User: My target is a DUF2653 family protein from the Bacillus subtilis group, and my starting design is an 89-residue minibinder. How does it sit?

Target: MRLLLNEQEVINGICVGTAKRYIEEPENVDVDSVTYSRSEGFTAKASCNGTFGLMELVTQREIEEGIKQFLHDYHCFRPDLIELELKFHKKDGVFAEVSVNE

Starting design: NSLAEALRKGGGYEGSSQEELKSLVLEEFGKGVAKKVNRIFEKYPDEESDVFKELARLIAEYIAADGNEKKRNAVARKLQALIVRELQN

The two are predicted to dock like this:
Amino acid sequence: MRLLLNEQEVINGICVGTAKRYIEEPENVDVDSVTYSRSEGFTAKASCNGTFGLMELVTQREIEEGIKQFLHDYHCFRPDLIELELKFHKKDGVFAEVSVNE
Amino acid sequence: NSLAEALRKGGGYEGSSQEELKSLVLEEFGKGVAKKVNRIFEKYPDEESDVFKELARLIAEYIAADGNEKKRNAVARKLQALIVRELQN
Repeated sequence: MRLLLNEQEVINGICVGTAKRYIEEPENVDVDSVTYSRSEGFTAKASCNGTFGLMELVTQREIEEGIKQFLHDYHCFRPDLIELELKFHKKDGVFAEVSVNE
Repeated sequence: NSLAEALRKGGGYEGSSQEELKSLVLEEFGKGVAKKVNRIFEKYPDEESDVFKELARLIAEYIAADGNEKKRNAVARKLQALIVRELQN
């Protein structure tokens, strides 16, 4: 099965992963930005609302793990069956191509 | 909170009780942080434990750094790291 996740869905994945890392709820995570560079790949900046308010750097690995966790928690996909690729398009922003090996 | 005000005025931390720290944390940081701190206190109820002392010291440093954003952020990162370290296991 194949899915395309838009920018908001990628952001939801970042929220889930960041919340898990800091023992928080996803609705308390604010994603400031998602960017791409050749040297660092995809990265994000996020903070948890209602905590210390620190801005955290989210690496590409952490974004990808957050997306897998989001798909597992909210759509019942098994993380070990998920292959994903982050992509960027100038008009559409960041998105993810997801293949689920059933 | 009179403990918070004393700390801001340069009062030293002198072994505040668990209950004083819970009240302080709730007022200064809100329910989210307070809930996590309460879980740590349940794990380490002994006020002489190294974890309790480290947590208490960092909270006091954060409050004493009022008006110094760089110092507050540095202490906040240590607090966050301690909370995550202790509650993940």

Model: Every structure and outcome here is computed, with effects on binding inferred from models of the complex rather than measured. Binder residues F29, V33, A76, L79 and I83 surround F52, on a target loop. The binder's fifth helix meets a target strand, where N73, A76 and R77 touch target L54. Binder Q80 and V84 rest against target Y22, while binder K36 pairs with target E24. This design is our initial reference, the running best on which each variant is built.

User: What happens with F29Y, R77Q and I83T?

Model: F29 and I83 flank target F52, while R77 touches target L54, hydrogen-bonds to the M55 backbone and forms a salt bridge with E56. The combination is predicted to be deleterious. No reliable pose emerges, so lost charge pairing and added polarity around F52 are only possible causes.

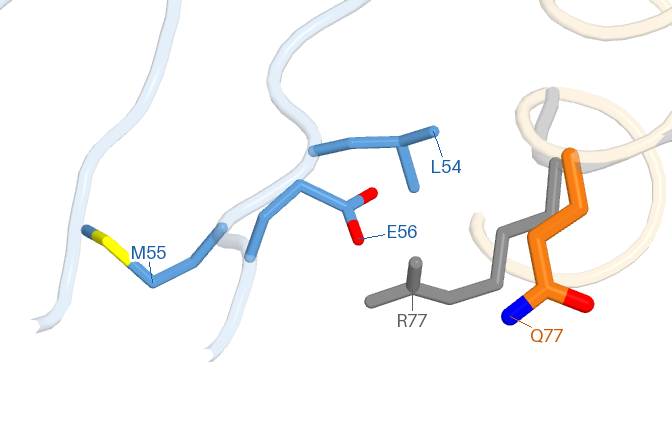
R77Q beside target L54, M55 and E56, with the old side chain gray, the new one orange and target residues blue. Throughout, dashed lines are the polar contacts of just the one model drawn; the description keeps to bonds found in a majority of the models.

User: What about F29M alone?

Model: F29 reaches target F52 from the second helix. The edit is predicted to be beneficial and enters the reference. Methionine only grazes F52, but binder Y62 now packs there as I83 eases away, and binder K36 reaches target T51. A flexible side chain may let its neighbors settle differently.

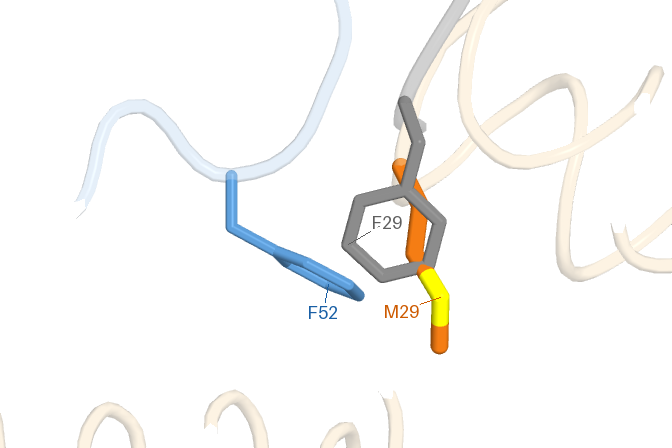
F29M beside target F52.

User: And V51F, R77E and Q80R?

Model: Binder V51 has no steady target contact, R77 pairs with target E56, and Q80 hydrogen-bonds to E56 while touching target Y22 and F52. The prediction is strongly deleterious, with no dependable placement of the binder. Glutamate could repel E56, though the other edits may share the blame.

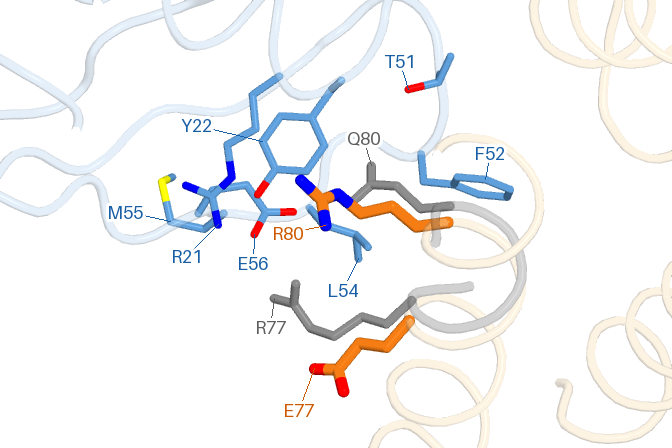
Q80R and R77E laid onto the earlier design's pose, near target Y22, F52, L54 and E56.

User: What does G32Y do?

Model: G32, in the third helix, only brushes target G50 and T51. Tyrosine here is predicted to be deleterious. It packs against G50, but binder K36 loses its hydrogen bond to the target Y22 backbone, suggesting that the ring disturbs this neighbor.

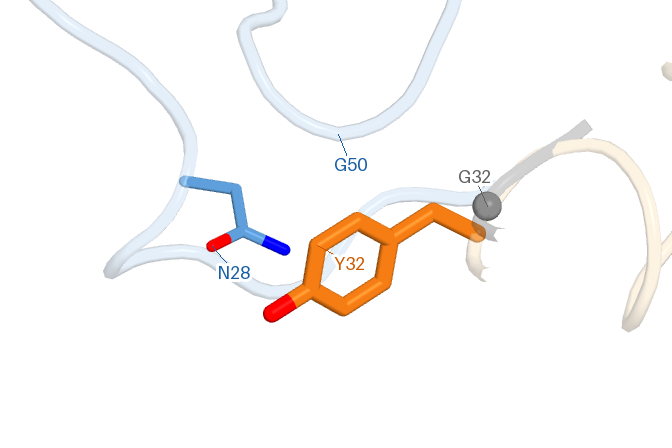
G32Y beside target N28 and G50.

User: How about V33I, Y62W and L79I?

Model: All three original residues touch target F52, and V33 also meets target T51. The predicted effect is deleterious. Those contacts persist, but binder K36 loses target T51 and its bond to the I23 backbone, and binder Q80 loses its bond to target E56. Reshaping the pocket may shift the surrounding interface.

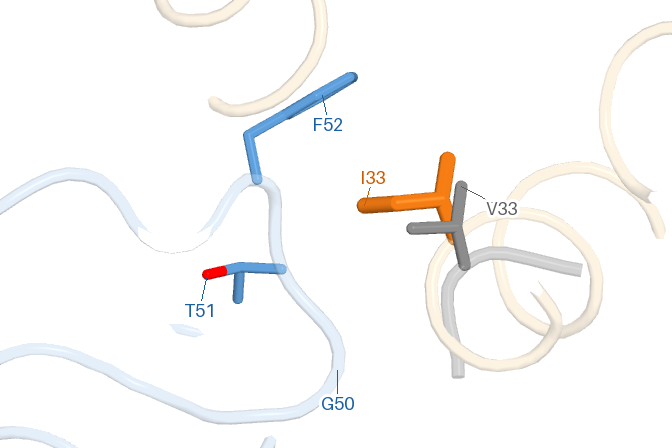
V33I beside target G50, T51 and F52.

User: Suppose G32Y comes with K36Y and I83M?

Model: G32 skims target G50 and T51, and I83 skims target I23 and F52. K36 bonds to the target Y22 and I23 backbones, pairs with E24 and touches T51. This variant is predicted to be strongly beneficial, and all three edits carry forward.

Y32 now lies against target E25, N28 and G50. Y36 packs against target I23 and T51 and hydrogen-bonds to E25, while M83 meets target I23 and F52. Binder K35 gains a salt bridge to target E25, and binder Q80 and V84 add contacts with target L54 and I23, respectively. Since G32Y alone is unfavorable, its value seems to depend on the accompanying edits.

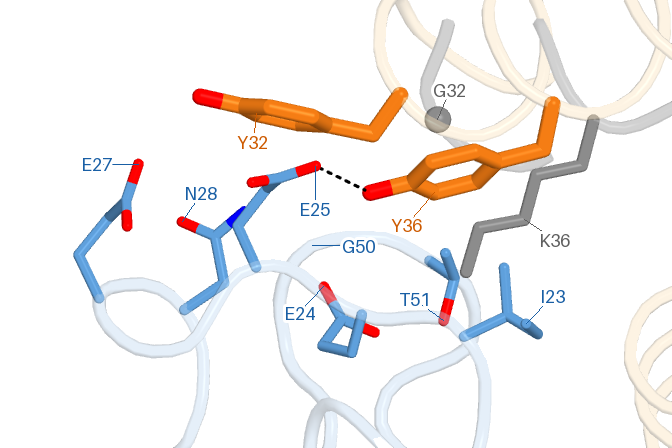
K36Y and G32Y near target I23, E24, E25, N28, G50 and T51.

User: What follows from E19S, Y32P and V84I?

Model: E19 has no consistent target partner, Y32 covers target E25, N28 and G50, and V84 touches target Y22 and I23. Together the edits are predicted to be deleterious. I84 keeps both contacts and S19 makes none, but P32 retains only G50. Binder Y36 loses its bond to E25, and binder M29 and M83 also lose packing. Proline may cost both surface coverage and helix regularity.

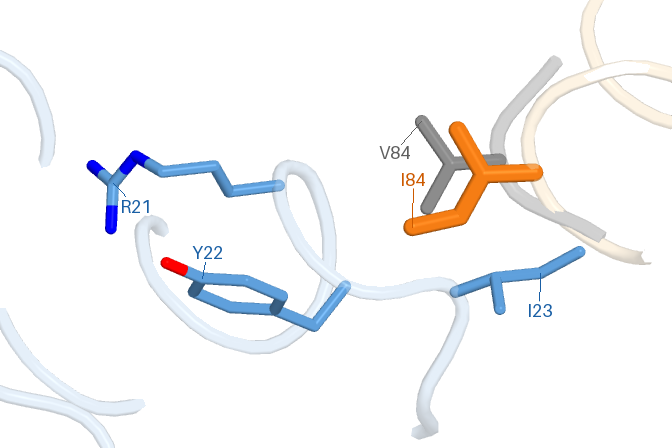
V84I beside target R21, Y22 and I23.

User: And N73Q, V84I and L87F?

Model: Along the fifth helix, N73 touches target L54, V84 target Y22 and I23, and L87 target I23. A strongly deleterious effect is predicted, and the pose becomes uncertain. Each replacement is larger, so crowding is plausible, but no single edit can be blamed.

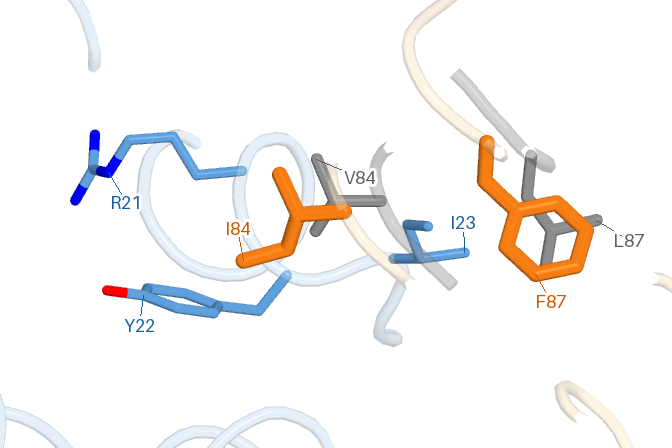
V84I and L87F beside target R21, Y22 and I23.

User: What about L26A, Y62F and V75A?

Model: Y62 meets target F52 from the fourth helix, while L26 and V75 make no lasting target contact. The set is predicted to be beneficial and becomes the reference. F62 still touches F52, and neither alanine engages the target. Binder M29 leaves F52, but binder R72 now packs against it and hydrogen-bonds to its backbone. Smaller side chains may make room for this arrangement, though their separate contributions are unknown.

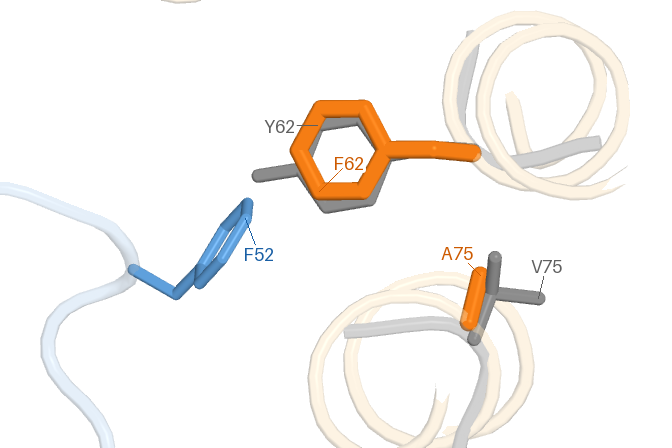
Y62F and V75A beside target F52.

User: How do Y32N, F62I and R72Y fare?

Model: Y32 spans target E25, N28 and G50, while F62 and R72 hold target F52. The variant is predicted to be deleterious. N32 bonds only to the G50 backbone, I62 scarcely reaches F52, and Y72 keeps the backbone bond without the packing. Binder K35 loses its salt bridge, and binder Q88 its bond to the target R21 backbone. Thinner packing at both patches is a likely cause.

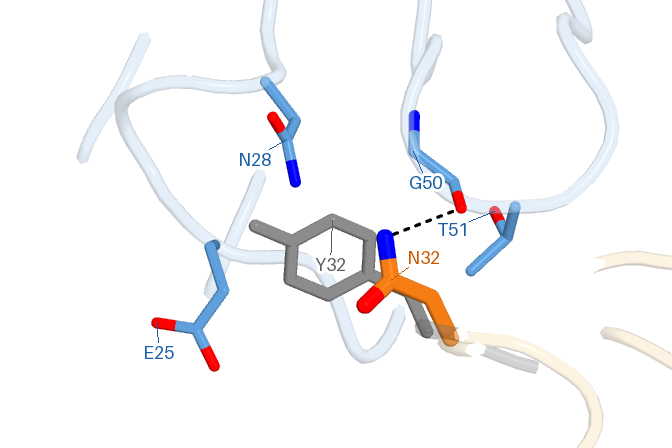
Y32N beside target E25, N28, G50 and T51.

User: What does N73I do by itself?

Model: N73 sits against target L54. Isoleucine is predicted to be strongly deleterious. It still touches L54, but binder R72 loses both interactions with target F52, and binder Q80 shifts its packing from L54 to F52. Branching close to the backbone may displace the helix, even though a hydrophobic residue looks a natural partner for leucine.

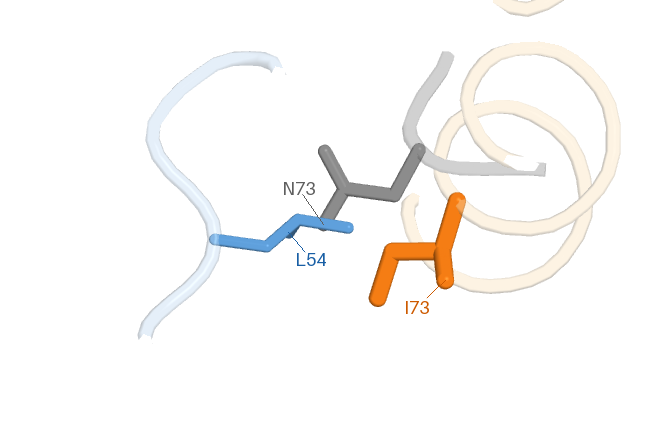
N73I beside target L54.

User: And V33Y, F62L and V84Y?

Model: V33 touches target T51 and F52, F62 also meets F52, and V84 rests on target Y22. These edits come out as strongly deleterious in the prediction. There is no trustworthy pose to inspect, but tyrosines may be too large for sites that accommodate valine.

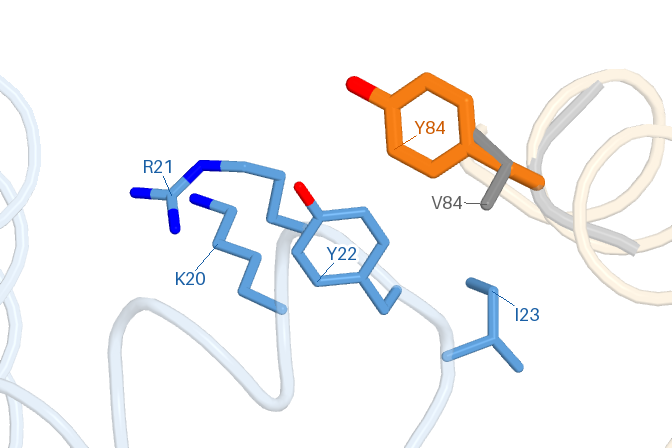
V84Y laid onto the earlier design's pose, near target K20, R21, Y22 and I23.

User: What about Y36R?

Model: Y36 lies against target I23 and T51 and hydrogen-bonds to target E25. Replacing it is predicted to be strongly deleterious. Arginine bonds only to the I23 backbone. Binder M29 and Q80 gain contact with target F52, but binder K35 loses its salt bridge, and R72 and M83 lose packing. Despite the nearby acidic residues, this site appears to prefer a ring with a hydroxyl over a positive charge.

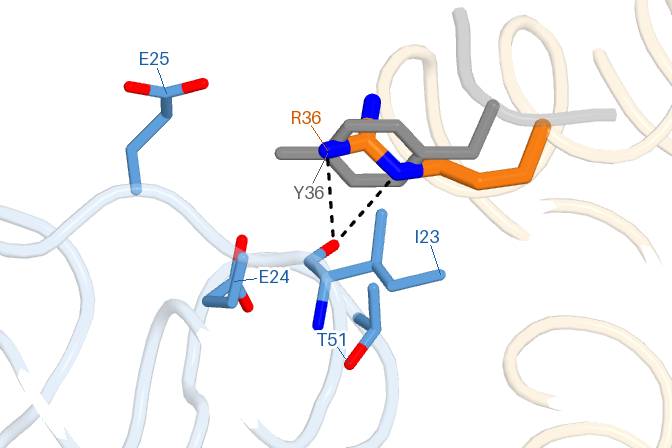
Y36R beside target I23, E24, E25 and T51.

User: How does R72N compare?

Model: R72 packs against target F52 and bonds to its backbone. The edit is predicted to be strongly deleterious, leaving the binder without a convincing pose. Asparagine is probably too short to do both jobs, even though it can donate a hydrogen bond.

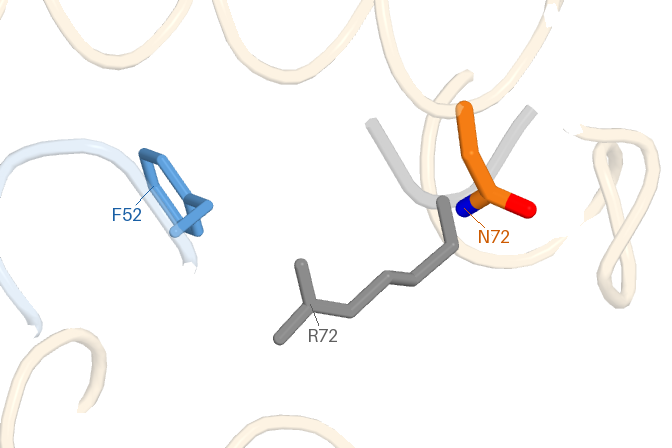
R72N beside target F52.

User: What happens with F62W, V84Y and L87M?

Model: The original residues touch target F52, Y22 and I23, respectively. The predicted outcome is strongly deleterious, and the binder's placement is unresolved. Both variants containing V84Y fare this way, which hints at crowding near Y22, but neither isolates that edit.

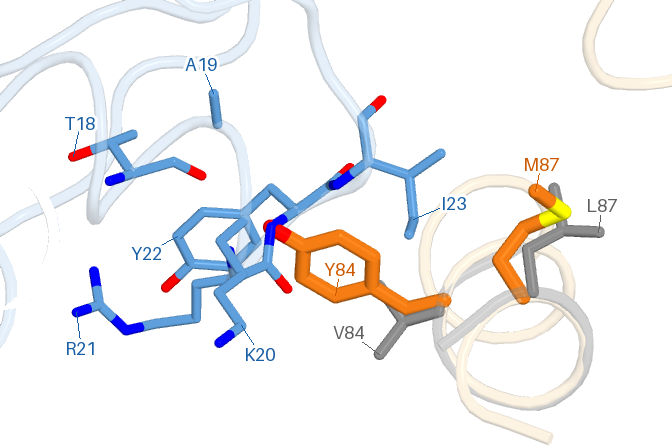
V84Y and L87M laid onto the earlier design's pose, near target K20, R21, Y22 and I23.

User: And F62H, R77N and L79H?

Model: F62 and L79 line the pocket for target F52, and R77 engages target L54, M55 and E56. This combination is predicted to be strongly deleterious. Without a reliable pose the cause is uncertain, but polar histidines may suit the F52 ring poorly, and asparagine cannot form the salt bridge to E56.

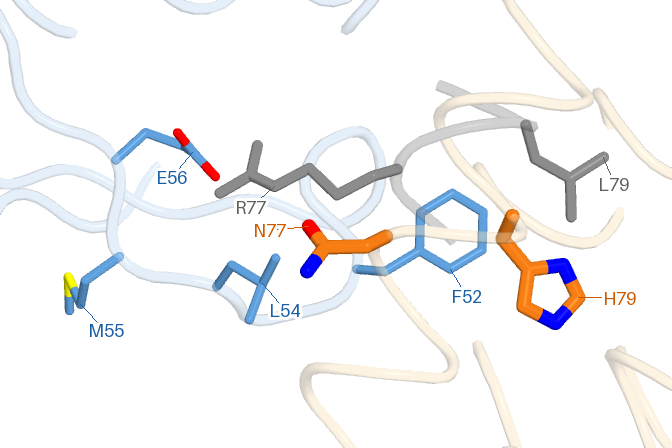
R77N and L79H beside target F52, L54, M55 and E56.

User: What does Y32Q do?

Model: Y32 contacts target E25, N28 and G50. Glutamine is predicted to be deleterious. It keeps only G50, while binder M83 loses target I23 and binder Q88 loses its bond to the target R21 backbone. In this setting, the broad ring seems to span the patch better than a narrower side chain.

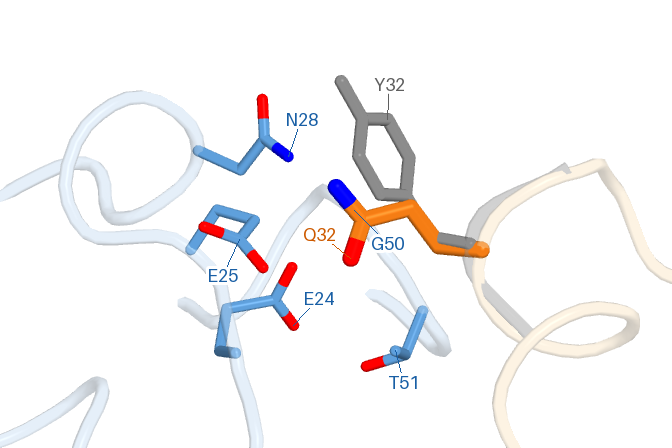
Y32Q beside target E24, E25, N28, G50 and T51.

User: Which design is best overall?

Model: It is the reference carrying L26A, F29M, G32Y, K36Y, Y62F, V75A and I83M. Together these edits are predicted to be strongly beneficial relative to the start, and the interface is modelled with confidence.

Final design: NSLAEALRKGGGYEGSSQEELKSLVAEEMGKYVAKYVNRIFEKYPDEESDVFKELARLIAEFIAADGNEKKRNAAARKLQALMVRELQN

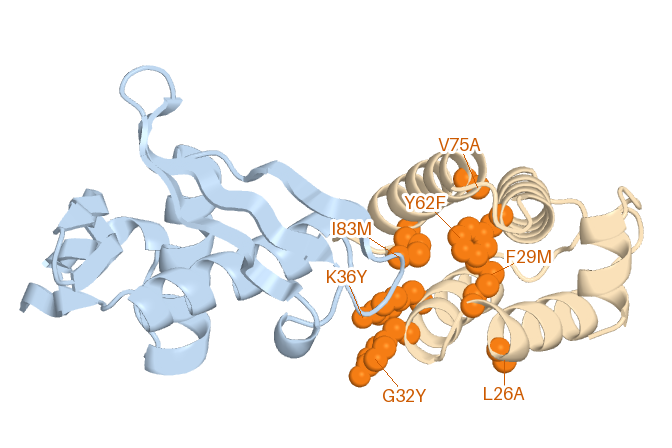
The final complex, with the target pale blue, the binder pale orange and side chains that differ from the start as orange spheres.

User: So what does this target want from a binder?

Model: The predictions favor a hydrophobic pocket around target F52, built from binder V33, F62, A76 and L79, with a long R72 supplying both packing and a backbone hydrogen bond. Along the target strand, they favor binder N73 against L54, with a positive R77 and a hydrogen-bonding Q80 facing target E56.

On the binder's third helix, they favor tyrosines at 32 and 36 together, covering target I23, E25, N28, G50 and T51, with binder K35 pairing with E25. Hydrophobic binder residues M83, V84 and L87 cover target Y22 and I23, and binder Q88 bonds to the target backbone at K20 and R21.

Single edits argue against isoleucine at binder position 73, asparagine at 72, arginine at 36 and glutamine at 32. Less directly, combined edits argue against removing the charge at 77, making the pocket more polar, or placing bulky rings at 33, 84 and 87.